User: The target is the ribonuclease P protein component from Phycisphaerae: MRVRNAPGFRAAYDAGVSVRTGPLVVYACPAPPGVVDGPRLGLSVPRRVGNAVRRNRVKRRLREAFRLERPDLPRGYDLVVNVRPHVPLTVPEYRQRLMRAAETLDQRWTKRLRAREPDEPSEPDGRPGR

The starting nanobody, numbered sequentially along its chain, is: QVQLQESGGGLVQAGGSLTLSCAVSGLRFSVKIMGWFRQAPGKEREFVAAINVIGGSTYYTDSVKGRFTISRDNAKNTVFLQMNSLKPEDTAVYYCAASNSFRYPNVYSEGAYNYWGQGTQVTVSS

Co-folded model of the target and the binder:
Amino acid sequence: MRVRNAPGFRAAYDAGVSVRTGPLVVYACPAPPGVVDGPRLGLSVPRRVGNAVRRNRVKRRLREAFRLERPDLPRGYDLVVNVRPHVPLTVPEYRQRLMRAAETLDQRWTKRLRAREPDEPSEPDGRPGR
Amino acid sequence: QVQLQESGGGLVQAGGSLTLSCAVSGLRFSVKIMGWFRQAPGKEREFVAAINVIGGSTYYTDSVKGRFTISRDNAKNTVFLQMNSLKPEDTAVYYCAASNSFRYPNVYSEGAYNYWGQGTQVTVSS
């Protein structure tokens, strides 16, 4: 699952909800309305990270790390990862950093939910509201 | 490997009370909503109650309002359903459900929940 839409990345960046964990800056983007199971991943691996071989290695390892952790990640948002220059990490190290960022983002979004009650419930028969 | 374990079901006389509990284990992320659904023989599973475990807001289906109370133990990922003034029509398998999602449009819908227990039988005799 990947976030491919530039507006989705822009929305997360503009919302200012991000966490830095080592070489990764991770943003949480609210998923579009409707039902989308699990988060998707967007990657930004700029040229300053390294040559094409290094960048492709980073992308591949981050995608694998995300795939392995996705079943346990909270739903209702997508992750966008901006990568800073670094020597490529192993898949287990990327997994650890992604999950640490996700835990922090979960705490911040949980605080936002506490400040706002869930939206008005709707009945399963399609009647909106209470 | 999040797991939900219901307990407290059983046989009770009409007018009686029963407390169900649901323990959540294997969590890495906050559960935001917990709920109870029930399924009587030959019927579709239906919503009973839910609680926003962050803010404490509670939600009930009309037929249980005033009789059932959902609550939580903040220190232990555990939710309770206190069922008072039980009626034979409350007889069902009761399922605990949980959501770790940041946003849900409808706590009454099964689709809002990503973890489910195996269910516990509640039988109310006349």

Expert: All structures and outcomes here are model predictions, not experimental measurements.

User: What do Phe29Ser in the binder's CDR1 and Gly55Tyr in CDR2 do?

Expert: The design scores below the start, with no reliable placement on the target. Phe29 had nestled against target Leu73, Pro74, Met99, Ala102, Glu103 and Asp106, while Gly55 only grazed Glu117. Serine probably cannot fill that largely hydrophobic patch, though the two mutations aren't separated.

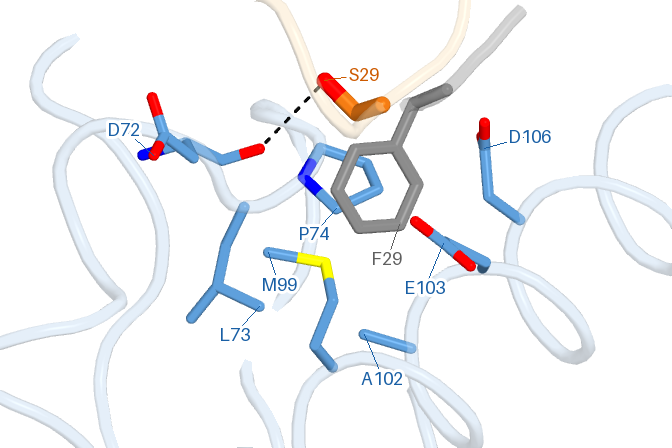
Phe29Ser near target Leu73, Pro74 and Met99, with the old side chain gray, the new one orange and target residues blue. Dashes in these pictures mark polar contacts in a single prediction; the text counts only contacts that most of the models share.

User: And Ser57Arg, in CDR2?

Expert: It scores level with the start. A hydrogen bond to target Glu117 gives way to a salt bridge with Glu120 as the binder shifts, apparently an even trade.

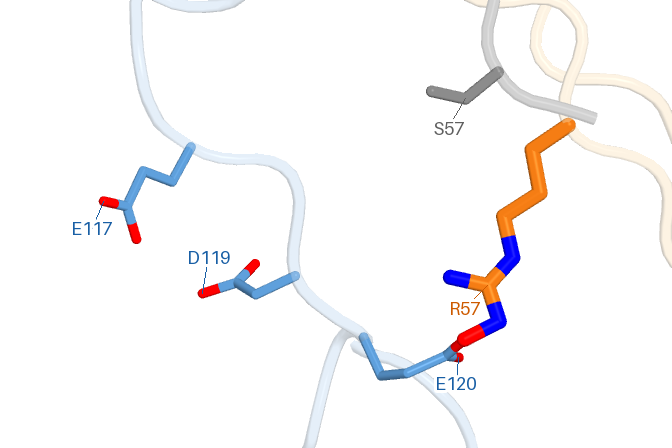
Ser57Arg beside target Glu117, Asp119 and Glu120.

User: What about Ser30Lys in CDR1 with Tyr104Trp in CDR3?

Expert: The prediction is essentially unchanged. The binder moves, position 30 loses its hydrogen bonds to target Asp106, and the lysine sits near the target's likewise positive Arg114. Neither aromatic at 104 makes a lasting contact. Why this costs nothing is unclear.

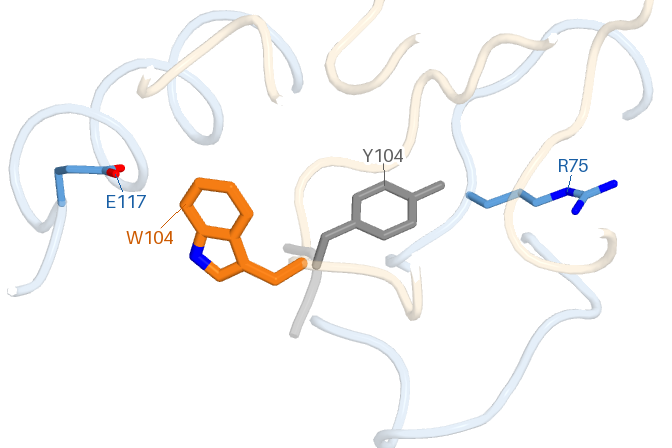
Tyr104Trp with target Arg75 and Glu117.

User: What does Ser30Ile do?

Expert: It is predicted to stabilize the complex and becomes the current lead. Isoleucine gives up serine's side-chain hydrogen bond to target Asp106, keeps the backbone one, and rests against Gln107 and Thr110. Covering more of this helix with a nonpolar side chain seems worth more than the hydroxyl.

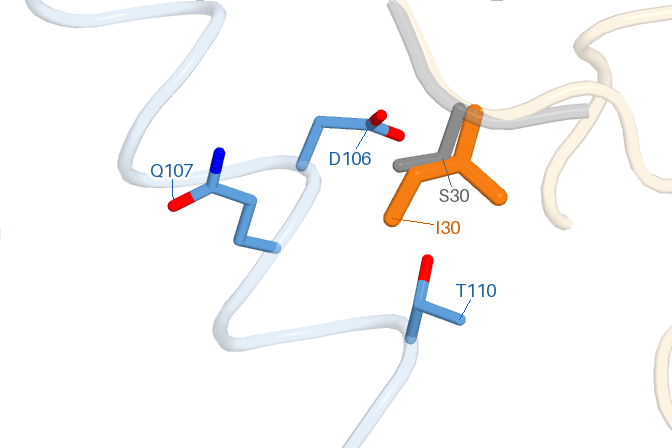
Ser30Ile beside target Asp106, Gln107 and Thr110.

User: Suppose the lead takes Arg28Pro in CDR1 and Phe102Asp in CDR3.

Expert: It falls far behind in the prediction, and the model cannot dock it reliably. Arg28 had lain against target Met99 and formed a salt bridge with Glu103. Phe102 had covered Tyr77, Asp106, Trp109, Thr110 and Leu113. Proline restricts the backbone, and aspartate would bring negative charge to a hydrophobic patch beside Asp106, so either could be responsible.

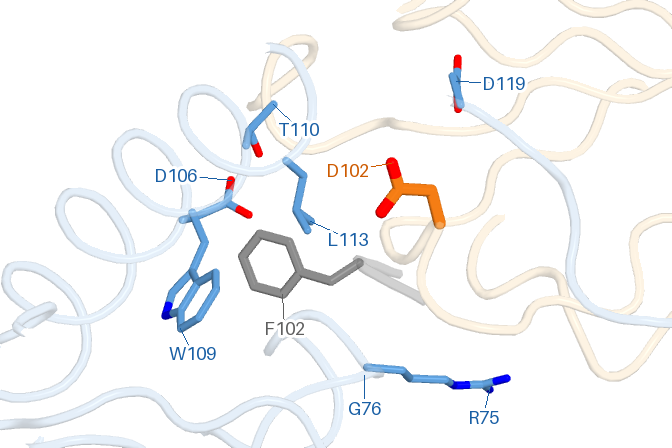
Phe102Asp laid onto the earlier design's pose, near target Asp106, Trp109 and Leu113.

User: How about Arg103Trp and Tyr113Phe, both in CDR3?

Expert: They leave the design about even with the current lead. Tryptophan keeps arginine's contact with target Gly76, hydrogen bonds to its backbone and reaches Pro30, while either ring at 113 just brushes Arg75. The binder shifts and its Tyr108 meets target Glu123, yet these additions bring no net benefit.

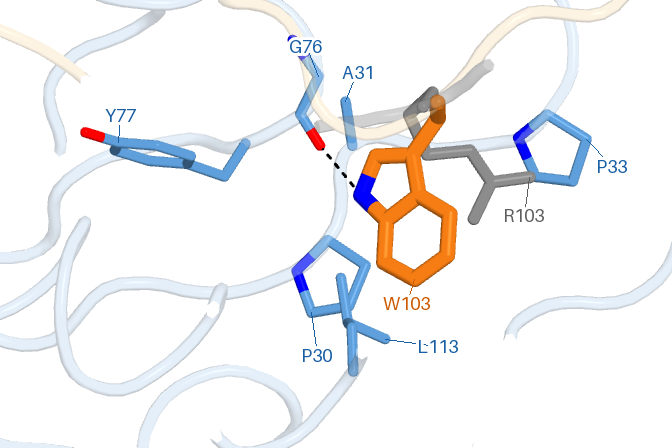
Arg103Trp near target Pro30, Gly76 and Tyr77.

User: And Arg28Ile with Phe102Leu?

Expert: This is expected to be a much weaker binder than the lead, with no dependable pose. Isoleucine cannot reproduce the salt bridge to target Glu103, and leucine may cover too little of the patch around Tyr77 and Trp109. Hydrophobicity at both positions is apparently not enough, but the blame can't be divided.

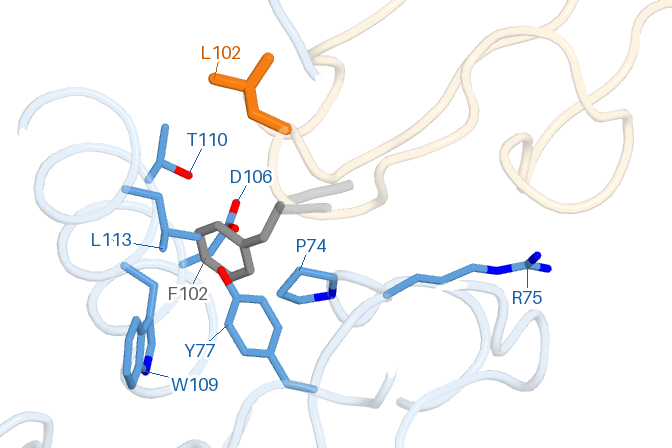
Phe102Leu near target Tyr77, Trp109 and Leu113.

User: What happens with Tyr104Asn and Tyr108Phe in CDR3?

Expert: The design ties with the lead in silico. Position 104 loses a backbone hydrogen bond to target Ser122 and only skims Asp119. The ring at 108 moves from Pro124 and Arg127 to Ser122, Glu123 and Pro124, and binder Ser101 loses its bond to the target's Arg75 backbone. Contacts with the target's tail seem easily exchanged.

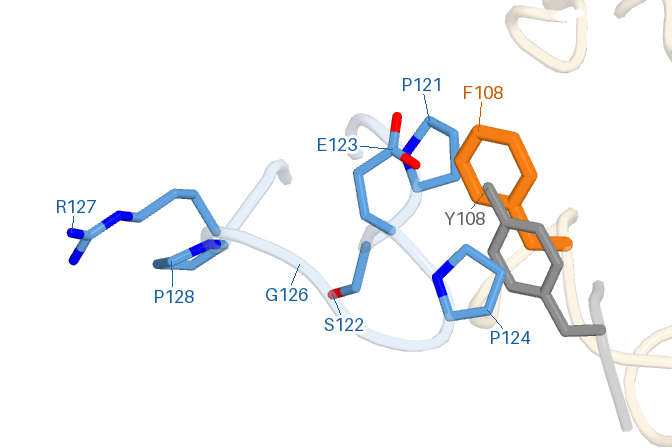
Tyr108Phe along target Ser122, Glu123, Pro124 and Arg127.

User: What about Val53Phe and Gly55Tyr, in CDR2?

Expert: The pair outperforms the current lead in silico and is carried forward. Valine had no consistent contact, and phenylalanine just grazes target Arg114. Glycine only brushed Asp119, whereas tyrosine lies against Glu117. The added surface may help, though neither mutation is isolated. Gly55Tyr also appeared in the first design, so that setback now points more toward Phe29Ser.

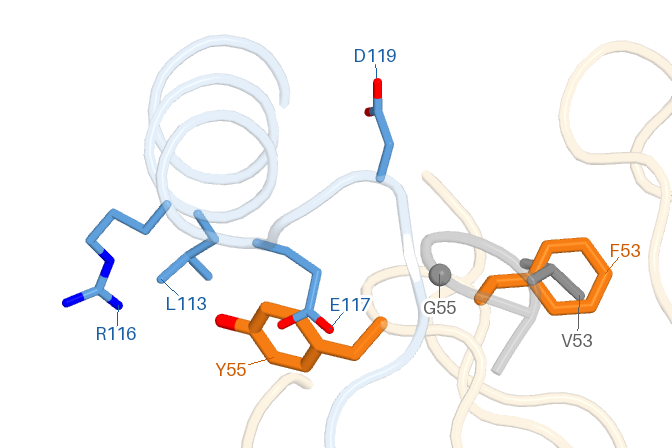
Gly55Tyr and Val53Phe near target Leu113, Arg116, Glu117 and Asp119.

User: And Arg28Asn by itself?

Expert: It is predicted to destabilize the complex severely. Asparagine still touches target Glu103 but loses the salt bridge and the contact with Met99. The binder shifts, and its Phe102 loses a backbone hydrogen bond to target Arg75. A long side chain at 28 may help hold the whole pose.

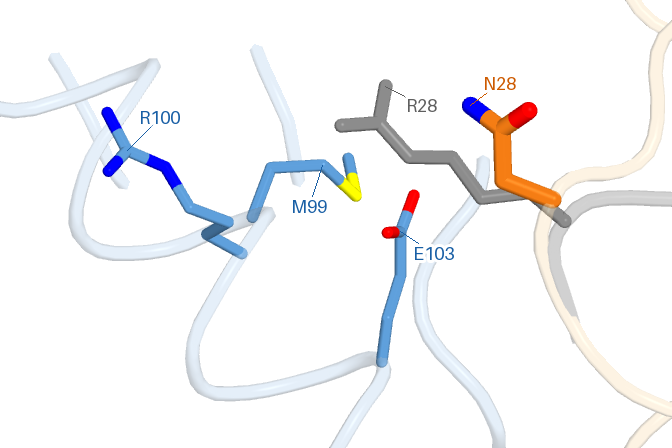
Arg28Asn beside target Met99, Arg100 and Glu103.

User: How do Phe29Tyr and Arg103Leu fare?

Expert: They score below the lead. Tyrosine hydrogen bonds to target Glu69 and touches Asp72 but leaves Met99, while leucine keeps Gly76 and loses arginine's bond to the Ala31 backbone. In the shifted pose, binder Tyr55 reaches target Leu113 and binder Asn100 bonds to the target's Asp72 backbone. The hydroxyl may unseat the ring, or the lost bond may matter.

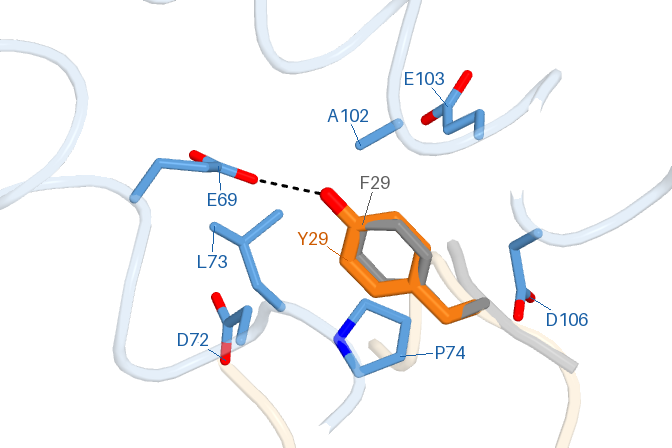
Phe29Tyr among target Glu69, Leu73, Pro74 and Ala102.

User: What about Asn100Ile and Tyr108Arg, in CDR3?

Expert: This design comes out ahead in the prediction and becomes the current lead. Position 100 touches target Pro74 before and after, and isoleucine plausibly suits that nonpolar ring better. Neither residue at 108 holds a steady contact, while binder Ile54 gains target Thr110. The credit belongs to the pair.

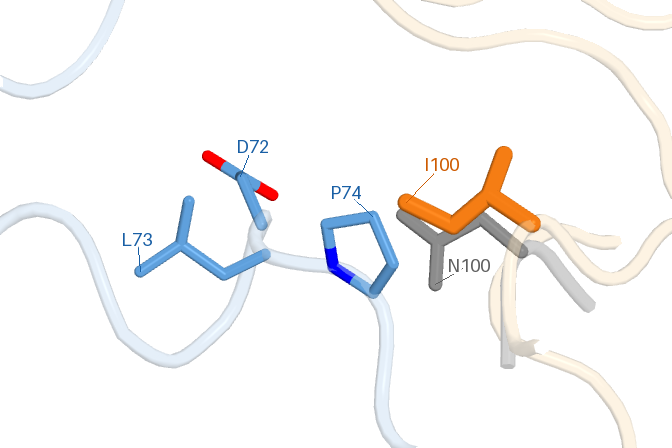
Asn100Ile beside target Asp72, Leu73 and Pro74.

User: And Arg28Glu with Ser101Asn in CDR3?

Expert: Predicted stability stays about the same. Glutamate loses target Met99 and lies against the similarly charged Glu103. Asparagine keeps serine's packing and its bond to the target's Arg75 backbone, but drops the bond to that side chain. Arg28 shows no salt bridge in this lead, so its charge may not be essential, or Asn101 may offset a loss.

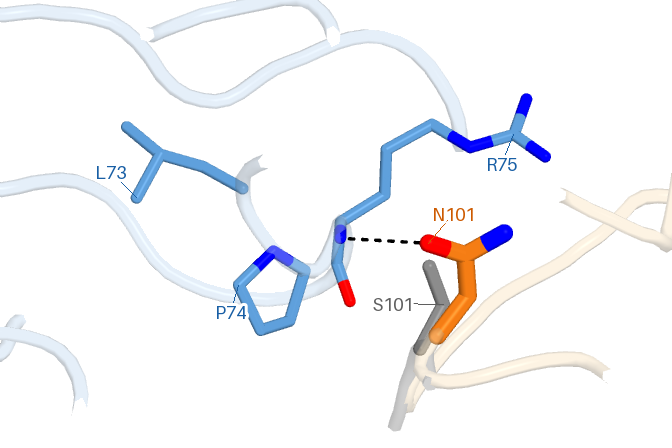
Ser101Asn beside target Leu73, Pro74 and Arg75.

User: What does Lys32Phe in CDR1 do?

Expert: It underperforms badly in silico, leaving no trustworthy pose. Lysine had formed a salt bridge with target Asp106, in the middle of the interface. Phenylalanine probably leaves that acid without its charged partner and may crowd it too.

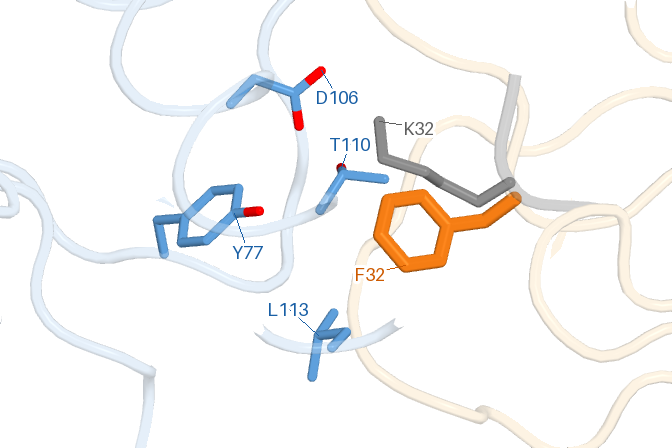
Lys32Phe near target Tyr77, Asp106 and Thr110.

User: How about Phe102Met and Tyr115Asn, in CDR3?

Expert: The design scores on a par with the lead. Methionine keeps target Tyr77, Leu113 and the backbone bond to Arg75, trading Asp106, Trp109 and Thr110 for Pro30 and Gly76. Position 115 loses a faint contact with Asp72. The pose shifts, and binder Ser101 and Arg103 lose bonds to the target's Arg75 and Pro32 backbones. A long, flexible hydrophobe seems able to stand in for the ring.

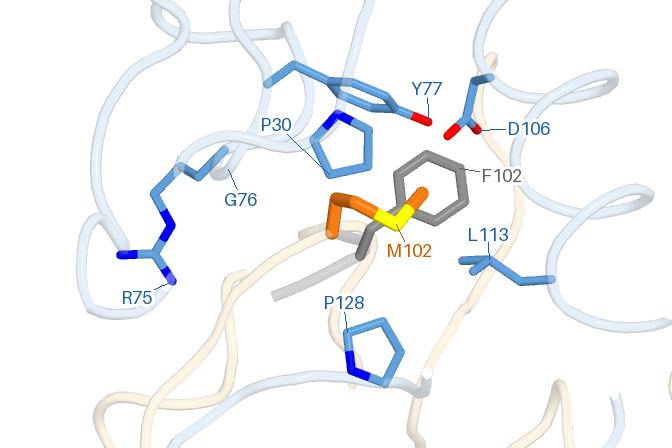
Phe102Met near target Pro30, Gly76, Tyr77 and Leu113.

User: And Tyr59His in CDR2 with Ser101Asn?

Expert: The design scores above the current lead and replaces it. Histidine gives up tyrosine's glancing contacts with target Pro121 and Ser122. Asparagine again holds Arg75 through packing and a bond to its backbone, losing the side-chain bond, and binder Arg103 leaves target Gly76. These contacts don't explain the gain.

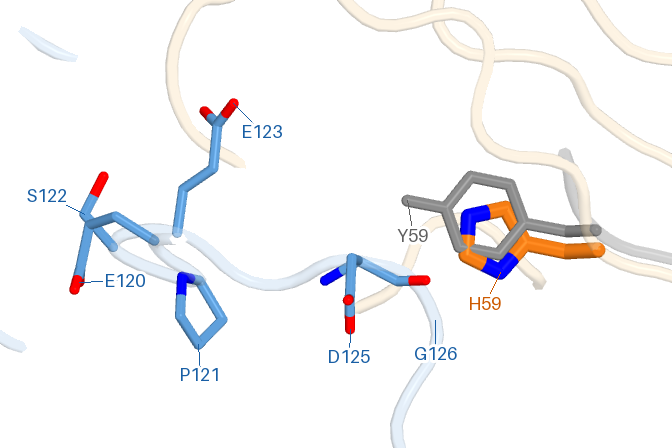
Tyr59His near target Pro121, Ser122 and Glu123.

User: Which design is best overall?

Expert: That last one, which scores far above the start and has a confidently modelled interface. It carries Ser30Ile, Val53Phe, Gly55Tyr, Tyr59His, Asn100Ile, Ser101Asn and Tyr108Arg: QVQLQESGGGLVQAGGSLTLSCAVSGLRFIVKIMGWFRQAPGKEREFVAAINFIYGSTHYTDSVKGRFTISRDNAKNTVFLQMNSLKPEDTAVYYCAASINFRYPNVRSEGAYNYWGQGTQVTVSS

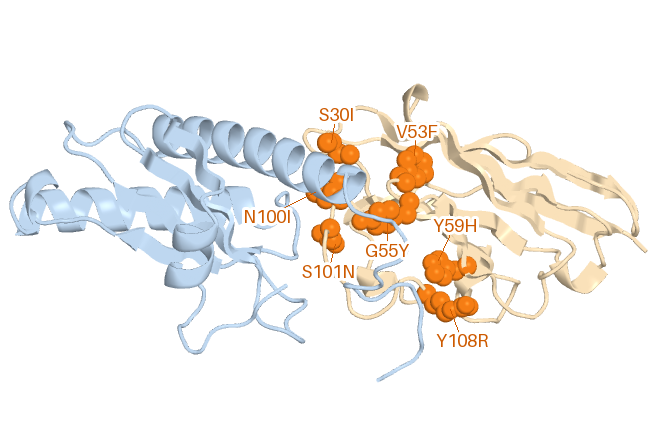
The final complex, with the target pale blue, the binder pale orange and side chains that differ from the start as orange spheres.

User: So what does this target want from a binder?

Expert: The predictions favor a CDR1 fitted closely to the target's helix: Phe29 between Leu73, Pro74 and Met99, nonpolar Ile30 against Gln107 and Thr110, and positive Lys32 paired with Asp106. Arginine is the best-supported choice at binder position 28, over target Met99 and Glu103, although glutamate is tolerated alongside Ser101Asn.

In CDR3 they favor a large hydrophobe at 102, phenylalanine or possibly methionine, against target Tyr77 and Leu113. Binder residues 101 to 103 hydrogen bond to the target's Arg75 backbone, and Ile100 covers Pro74. In CDR2, the binder's Ile54 and Tyr55 add nonpolar contact around target Leu113.

They disfavor Lys32Phe and Arg28Asn, each costly alone. Serine or tyrosine at 29 and aspartate or leucine at 102 are also suspect, though seen only alongside other mutations. Rearranging contacts with the target's tail from Glu120 onward brings little predicted benefit.